Designing a minibinder for TDP-fucosamine acetyltransferase

The binder covers a patch of TDP-fucosamine acetyltransferase made of loops, strands and a short stretch of helix, where a tyrosine and several nonpolar side chains lie among charged ones. The structures described here, and every gain, loss or tie in binding, are computed estimates rather than measurements.

Target sequence: MIIQLYRQQDEAFINRTKDPICIIGRIRVRFENGQWSWDEVLDDKITYKQQAPFSVDPDSTIWIAWMDGKPVGHLAVRADWNHYAWIDEIDVLAAYRGQGVGSALMAEAKGWAKDHQLAGLGLESQDTNVPAARFYQRSGFRIGGLNTAFYRHLGKPYQDEYAVFWYADLS

Starting binder, 74 residues: DIDVQLEQERENGGVLFIVEYEDEEGEERLALAIVSDEDVEPDELLEDAEEVFDLTDKTPEEIEEVFDEVLAEQ

A model of the two together, with the target as the first chain:
């Protein structure tokens, strides 16, 4: 596996129309006595959604993961106003998940945050993305926010999803 | 009776459908169908499809692997 900085020739990969995703349930988030917690509420039946369009911001820092001579994942990061390195996207092709690609991309983002003297990493995910929540917790992220209004007016399939905000401090 | 779970336009044209239906033997099936014309009637999707992939009994991860393969063939 090779991780390298984005080049203009990689644009077609990272700006490709995203695959549909399987929804297996939701995470249930609680804030009690100043502490965040969460658990999984899994559905009996899989549902499906089209992912929202995403395009690469030319001012972002982007790494491409390569395996078997082809691009298999990427991560986009920027410095945010509150001194977090904000991850705008991390994506790994389904056939290459569970092989350390996401962890390797995350390690690049952590190194980048340190080099820019940032306090940590931050990101947002939908509460319906249970596999991502598992990955973020394993990667040292903890929930720092929930926004029940974030998607309310975007129409189907997004309107009933909650935004979950995850943070990993470097210190 | 075909129940459309997802309909998504493809980057290079055509439409991707995820559908549930009963086969000729009355068994519940799940399929991904690729159709060149988005005006296809739901009950004709499987006959008019350029490609059909059976997803019945696949895990969510296996289903997403099929999505990767199908869309990479563009």
């Amino acid at each position: 596996m090779i991780i390298q900085l984005y080049r203009q020739q990689d644009e077609a990969f990272i700006n490709r129309t995203k695959d549909p995703i399987c929804i297996i349930g939701r995470i249930r988030v609680r804030f009690e006595n100043g502490q965040w917690s969460w658990d999984e509420v899994l559905d009996d039946k899989i549902t499906y959604k089209q992912q929202a369009p995403f395009s690469v911001d030319p001012d972002s820092t982007i790494w491409i993961a390569w395996m078997d001579g082809k691009p298999v994942g990427h991560l986009a990061v920027r410095a945010d106003w509150n001194h977090y390195a904000w991850i705008d996207e991390i994506d790994v092709l389904a056939a290459y998940r569970g092989q350390g690609v996401g962890s390797a991309l995350m390690a690049e983002a952590k190194g980048w945050a340190k080099d820019h003297q940032l306090a940590g990493l931050g990101l947002e995910s939908q509460d319906t993305n249970v596999p991502a929540a598992r990955f973020y917790q394993r990667s040292g992220f903890r929930i720092g926010g929930l926004n029940t209004a974030f998607y309310r007016h975007l129409g189907k399939p997004y309107q009933d999803e909650y935004a979950v905000f995850w943070y990993a401090d470097l210190s | 009776d075909i129940d459309v779970q997802l309909e998504q336009e493809r980057e290079n044209g055509g439409v991707l459908f995820i559908v549930e239906y009963e086969d000729e033997e009355g068994e519940e099936r799940l399929a991904l169908a690729i159709v060149s014309d988005e005006d296809v009637e739901p009950d004709e999707l499987l006959e008019d499809a350029e490609e059909v992939f059976d997803l019945t009994d696949k895990t969510p991860e296996e289903i997403e692997e099929v999505f990767d393969e199908v869309l990479a063939e563009q």

At the outset, the binder's first two strands lie against target Pro20 and Tyr48, while its second helix reaches target Cys22, Ile46 and Arg97. Each mutant is built on the best design so far, called the reference, and compared with it.

True or false: Glu7→Lys with Gln8→Phe strengthens binding. False; predicted binding gets weaker. Binder Gln8 hydrogen-bonds to the backbone of target Lys18, which phenylalanine cannot do, although its ring adds contact with target Thr17. Binder Asp68 also loses a backbone hydrogen bond to target Asp19. These losses may explain the decline, but neither edit is isolated.

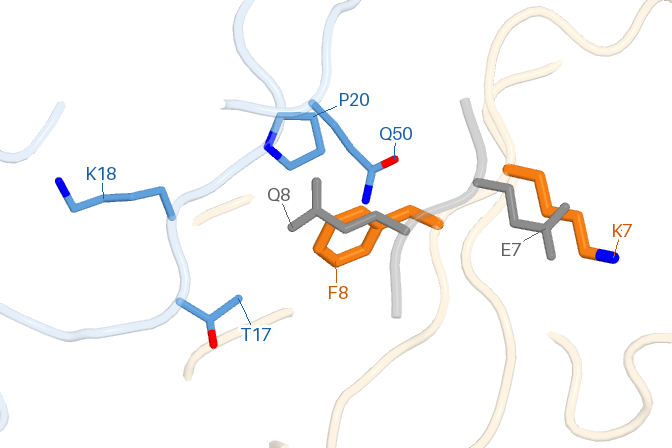
Gln8→Phe and Glu7→Lys near target Thr17, Lys18, Pro20 and Gln50, with old side chains gray, new ones orange and target residues blue. Only one of the repeated predictions is pictured each time, with dashes for its possible hydrogen bonds; the text follows the consensus of the predictions, so the two can differ.

Would Leu6→Pro, Glu28→Thr, Glu64→Met and Leu71→Phe strengthen the binder's grip? No, the predicted grip is far weaker, and the model cannot place the binder reliably. Proline may disrupt the first strand, where Leu6 rests on target Pro20 and Tyr48. Methionine also cannot keep Glu64's salt bridge to target Arg97, so the blame is uncertain.

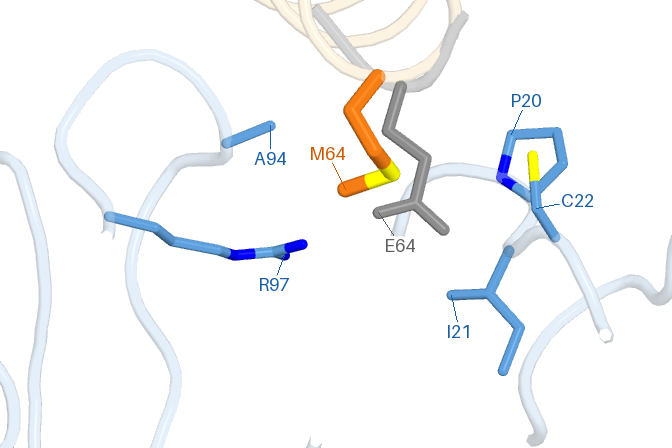
Glu64→Met laid onto the reference pose, near target Cys22 and Arg97.

Is Val19→Ile with Glu61→Asp an upgrade? Yes, a predicted upgrade. Binder position 19, in the second strand, makes no lasting target contact with either side chain, and position 61 only grazes target Ala94. Binder Ile18 gains contact with target Pro20, but the contacts offer little explanation. Both edits enter the reference.

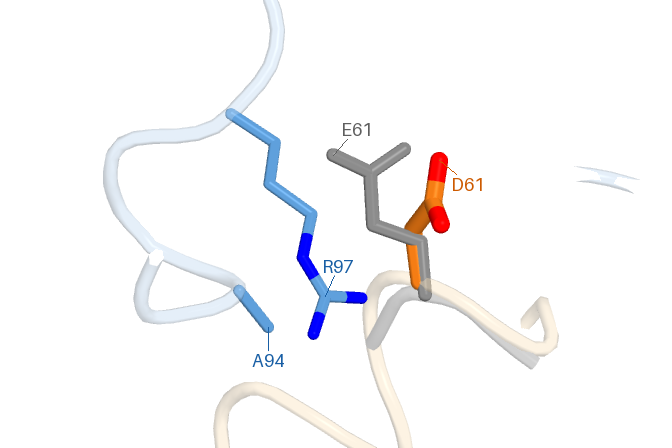
Glu61→Asp near target Ala94 and Arg97.

Do Gln8→Phe, Ile18→Ala, Leu30→His and Asp68→Glu add up to a gain of affinity? Yes, predicted affinity improves, and the binder shifts on the target. Binder Phe8 rests on target Pro20, while the smaller Ala18 keeps contact with target Tyr48 and His30 hydrogen-bonds to it. Binder Glu68 trades Asp68's position beside the like-charged target Asp19 for a salt bridge to target Arg97, and binder Asp61 now pairs with target Arg134.

Phe8 appeared in a weaker mutant earlier, so its value may depend on its neighbours and the pose. No single edit can take the credit, and all four are carried forward.

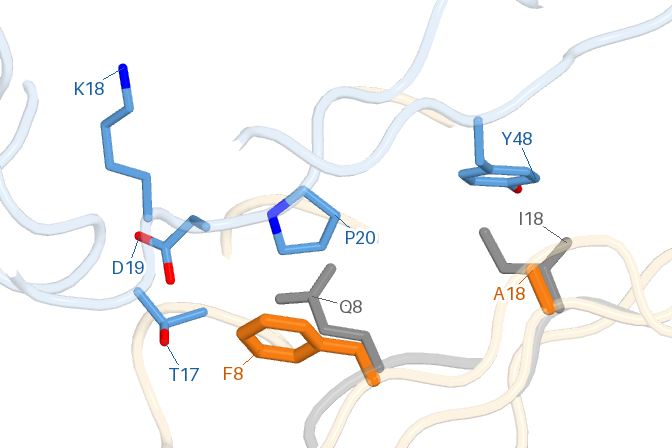
Gln8→Phe and Ile18→Ala near target Asp19, Pro20 and Tyr48, with the old binder laid onto the new pose.

Does Glu7→Lys alone compromise recognition of the target? No, predicted recognition is essentially unaffected. Binder position 7 now hydrogen-bonds to target Gln50 through its backbone, which probably explains why reversing the side chain's charge matters so little. The reference keeps Glu7.

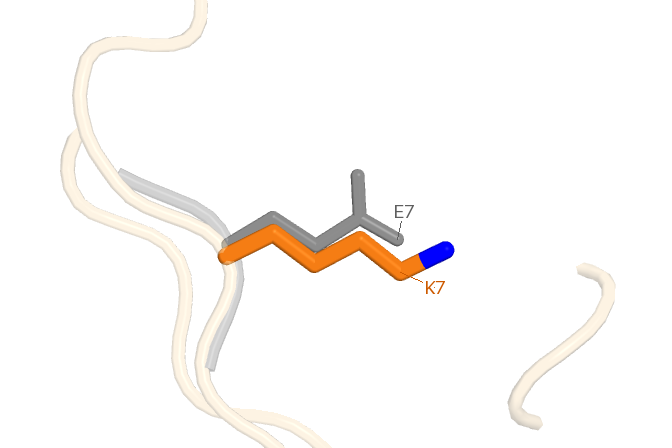
Glu7→Lys, with no target residue close enough to draw.

What is the binding consequence of Glu64→Leu? Predicted binding is enhanced. Since the shift, binder Glu64 has lain against target Ile24 and Pro131, a nonpolar setting that seems poorly suited to a charge. Leucine keeps those contacts with a hydrophobic side chain, and the gain comes even though binder Glu68 loses its salt bridge to target Arg97. Leu64 joins the reference.

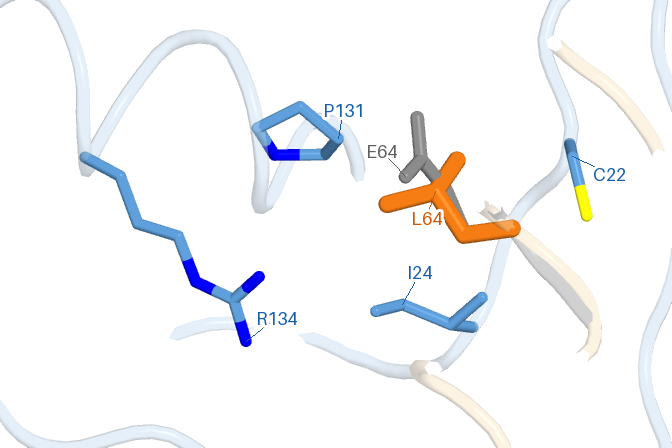
Glu64→Leu near target Cys22, Ile24, Pro131 and Arg134.

True or false: Glu7→Lys with Glu50→Asp strengthens binding. False; computed binding is about the same. The backbone bond from binder position 7 to target Gln50 persists, and binder position 50, in the fourth strand, stays clear of the target. Binder Gln5 picks up contact with target Tyr48 to no evident benefit, and neither edit is kept.

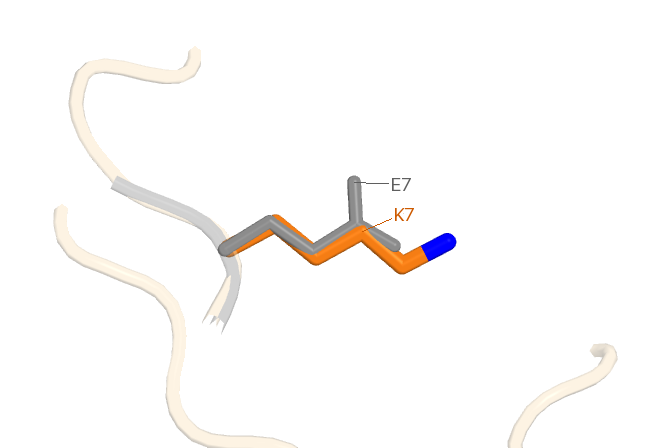
Glu7→Lys, with no target residue in drawing range.

Would Leu6→Ile, Glu7→Met, Glu68→Asp and Ala72→Met tighten the grip? No, they are predicted to weaken it greatly. Binder Ile6 still covers target Pro20 and Tyr48, Met72 still meets target Ala95, and Asp68 forms a salt bridge to target Arg97. However, position 7 loses its backbone bond to target Gln50, and binder Leu71 leaves target Pro20. The first strand may sit less well, though the responsible edit is unclear.

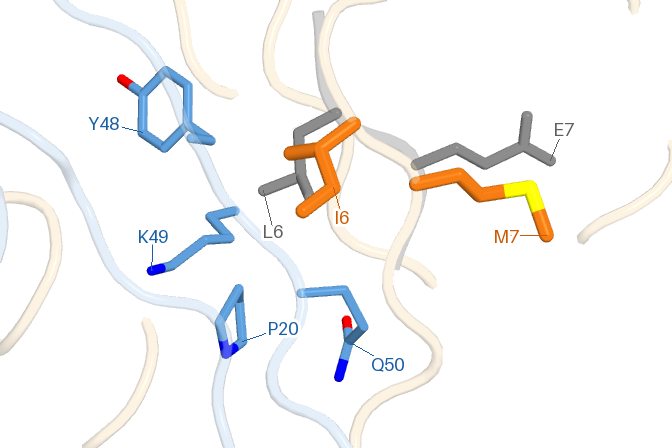
Leu6→Ile and Glu7→Met near target Pro20, Tyr48, Lys49 and Gln50.

Is Glu73→Ala an upgrade? No, more of a sidegrade in the prediction. This position near the end of the binder's second helix has no steady target contact before or after, so the charge presumably contributes little. The reference stands.

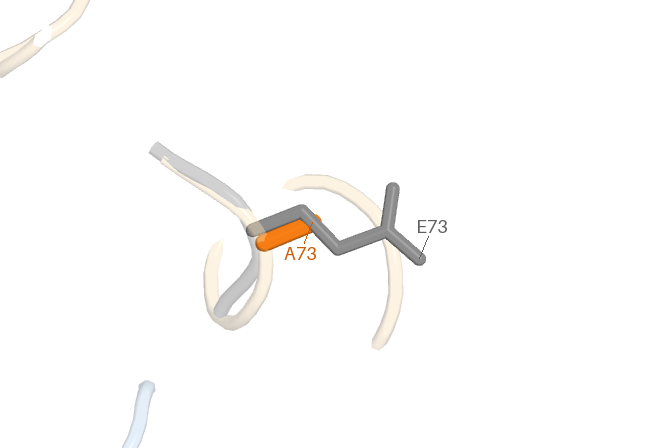
Glu73→Ala, with no target residue near enough to show.

Does Glu7→Lys with Glu25→Asp bring a gain of affinity? No, predicted affinity is about level. Binder Lys7 again keeps the backbone bond to target Gln50, and position 25 lies in a binder loop that does not engage the target. Neither edit is adopted.

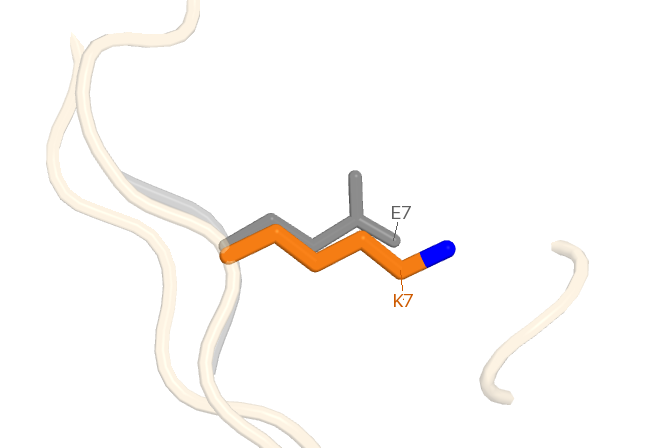
Glu7→Lys, shown without target residues because none is close.

Do Glu7→Gln, Glu20→Tyr, Pro60→Val and Phe67→Ala compromise recognition? Yes, predicted recognition suffers severely, and no dependable pose emerges. In the reference, binder Phe67 spans target Pro20, Ile21, Cys22 and Tyr48, a surface alanine is too small to cover. Binder Pro60 nestles against target Ile24, Leu42 and Ile46, and Glu20 pairs with target Lys45. Lost hydrophobic packing is a plausible cause, but the effects cannot be separated.

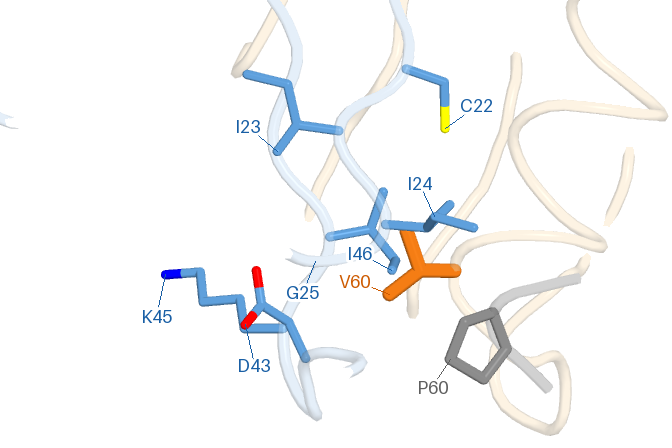
Pro60→Val laid onto the reference pose, near target Cys22, Ile24 and Ile46.

What do Asp61→Tyr and Phe67→Leu mean for binding? Predicted binding is reduced. Binder Tyr61 replaces the salt bridge to target Arg134 with hydrogen bonds to that residue and target Glu40, and leans on target Ile24 and Leu42. Binder Leu67 holds target Cys22 and Tyr48 but no longer reaches Pro20 or Ile21, while binder Leu64 slips off target Pro131. The tyrosine's new contacts apparently fail to offset these losses.

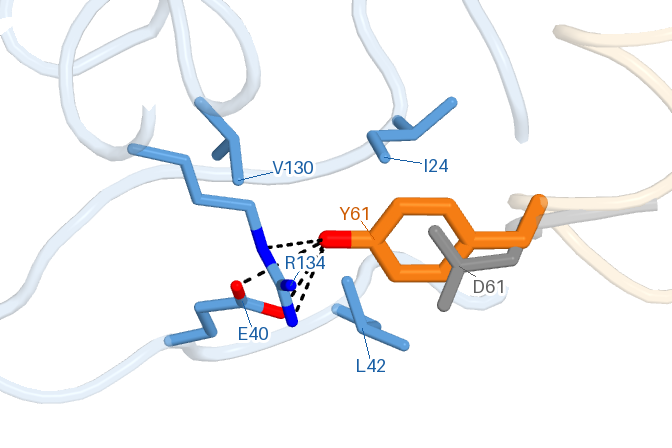
Asp61→Tyr near target Ile24, Glu40, Leu42 and Arg134.

True or false: Glu7→Asp with Glu20→Gln strengthens binding. False; predicted binding hardly changes. Binder Asp7 retains the backbone bond to target Gln50. Binder Gln20 gives up the salt bridge to target Lys45 and merely brushes target Ile46, suggesting that this charge pair is dispensable. The reference is unchanged.

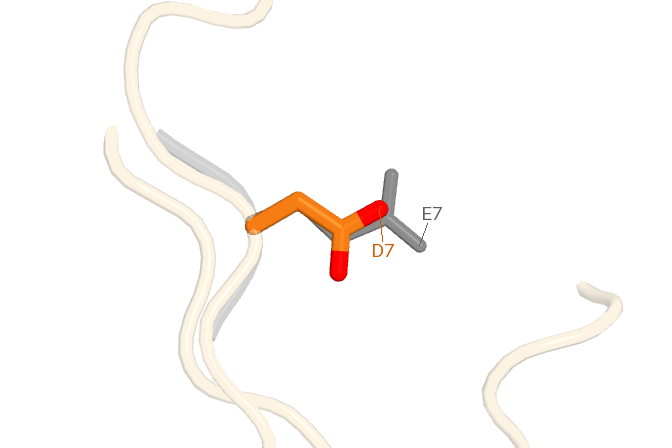
Glu7→Asp, with no target residue close enough to appear.

Would Ile63→Leu with Glu68→Asp strengthen the grip? No, the modelled grip weakens. Binder Leu63 touches target Ile46 as isoleucine does, and Asp68 gains a salt bridge to target Arg97. Yet binder Phe8, Pro60 and Phe67 lose contact with target Asp19, Ile46 and Ile21, respectively. Either edit might nudge the helix out of its best fit.

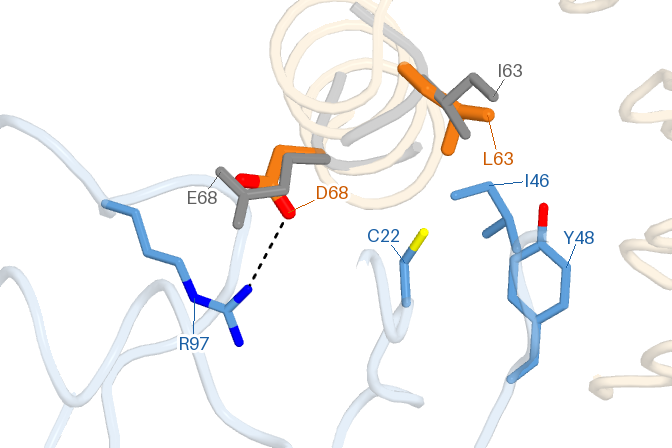
Ile63→Leu and Glu68→Asp near target Cys22, Ile46, Tyr48 and Arg97.

Is Leu6→Arg with Ala72→Pro an upgrade? No, it is a steep predicted downgrade, with the binder's placement left uncertain. Arginine brings a charge to where binder Leu6 covers target Pro20 and Tyr48. Proline may distort the end of the helix, where binder Ala72 meets target Ala95. Either could be responsible.

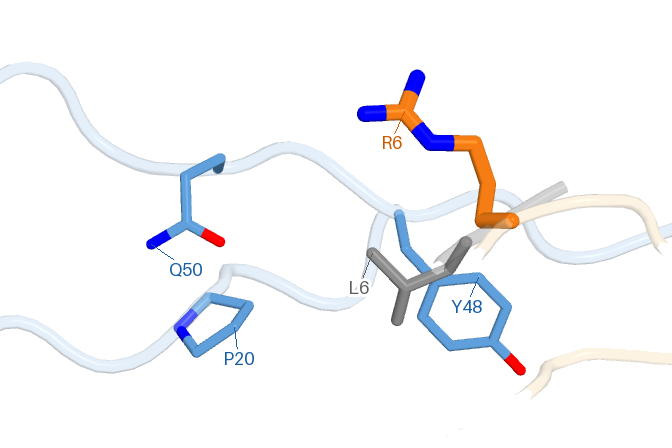
Leu6→Arg laid onto the reference pose, near target Pro20, Tyr48 and Gln50.

Does Glu20→Asp with Ile63→Pro yield a gain of affinity? No, predicted affinity falls sharply. Binder Asp20 preserves the salt bridge to target Lys45, and Pro63 still touches target Ile46, but binder Pro60 and Phe67 lose target Ile46 and Ile21, respectively. Proline lacks the backbone hydrogen that a helix uses for bonding, making it the likelier culprit, although it is not tested alone.

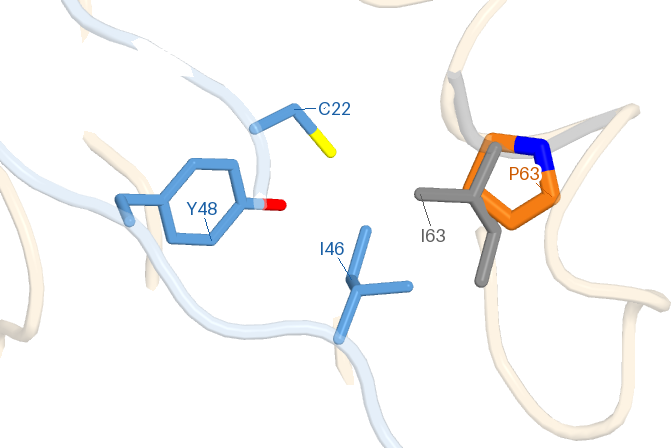
Ile63→Pro near target Cys22, Ile46 and Tyr48.

The best design overall is the reference reached with Glu64→Leu, which also carries Gln8→Phe, Ile18→Ala, Val19→Ile, Leu30→His, Glu61→Asp and Asp68→Glu. It is predicted to bind far better than the starting design, with a confidently modelled interface.

Final binder: DIDVQLEFERENGGVLFAIEYEDEEGEERHALAIVSDEDVEPDELLEDAEEVFDLTDKTPDEILEVFEEVLAEQ

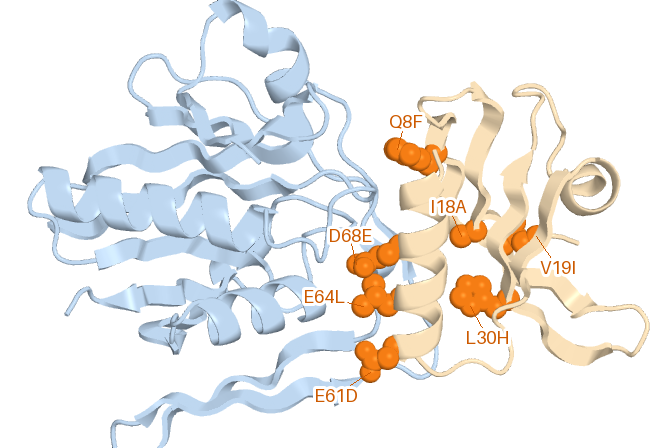
The whole final complex, with the target pale blue, the binder pale orange and side chains that differ from the start as orange spheres.

What does this target want from a binder? The predictions favor hydrophobic cover around target Pro20 and Tyr48, supplied by binder Leu6, Phe8, Leu32, Leu71 and the broad ring of Phe67, with a small Ala18 alongside. They also favor binder Pro60 and Ile63 against target Ile46. The clearest single lesson is leucine rather than glutamate at binder position 64, once it faces target Ile24 and Pro131.

Among polar contacts, the favored design keeps binder Asp61 paired with target Arg134 and the backbone of position 7 bonded to target Gln50. Position 7 accepts lysine, glutamate or aspartate, and the edits tried at binder positions 25, 50 and 73 matter little. A salt bridge to target Lys45 or Arg97 seems not to be worth any loss of packing. Though the evidence comes from combined edits, the predictions argue against shrinking Phe67, putting a charge at position 6, or introducing proline into the first strand or the body of the second helix.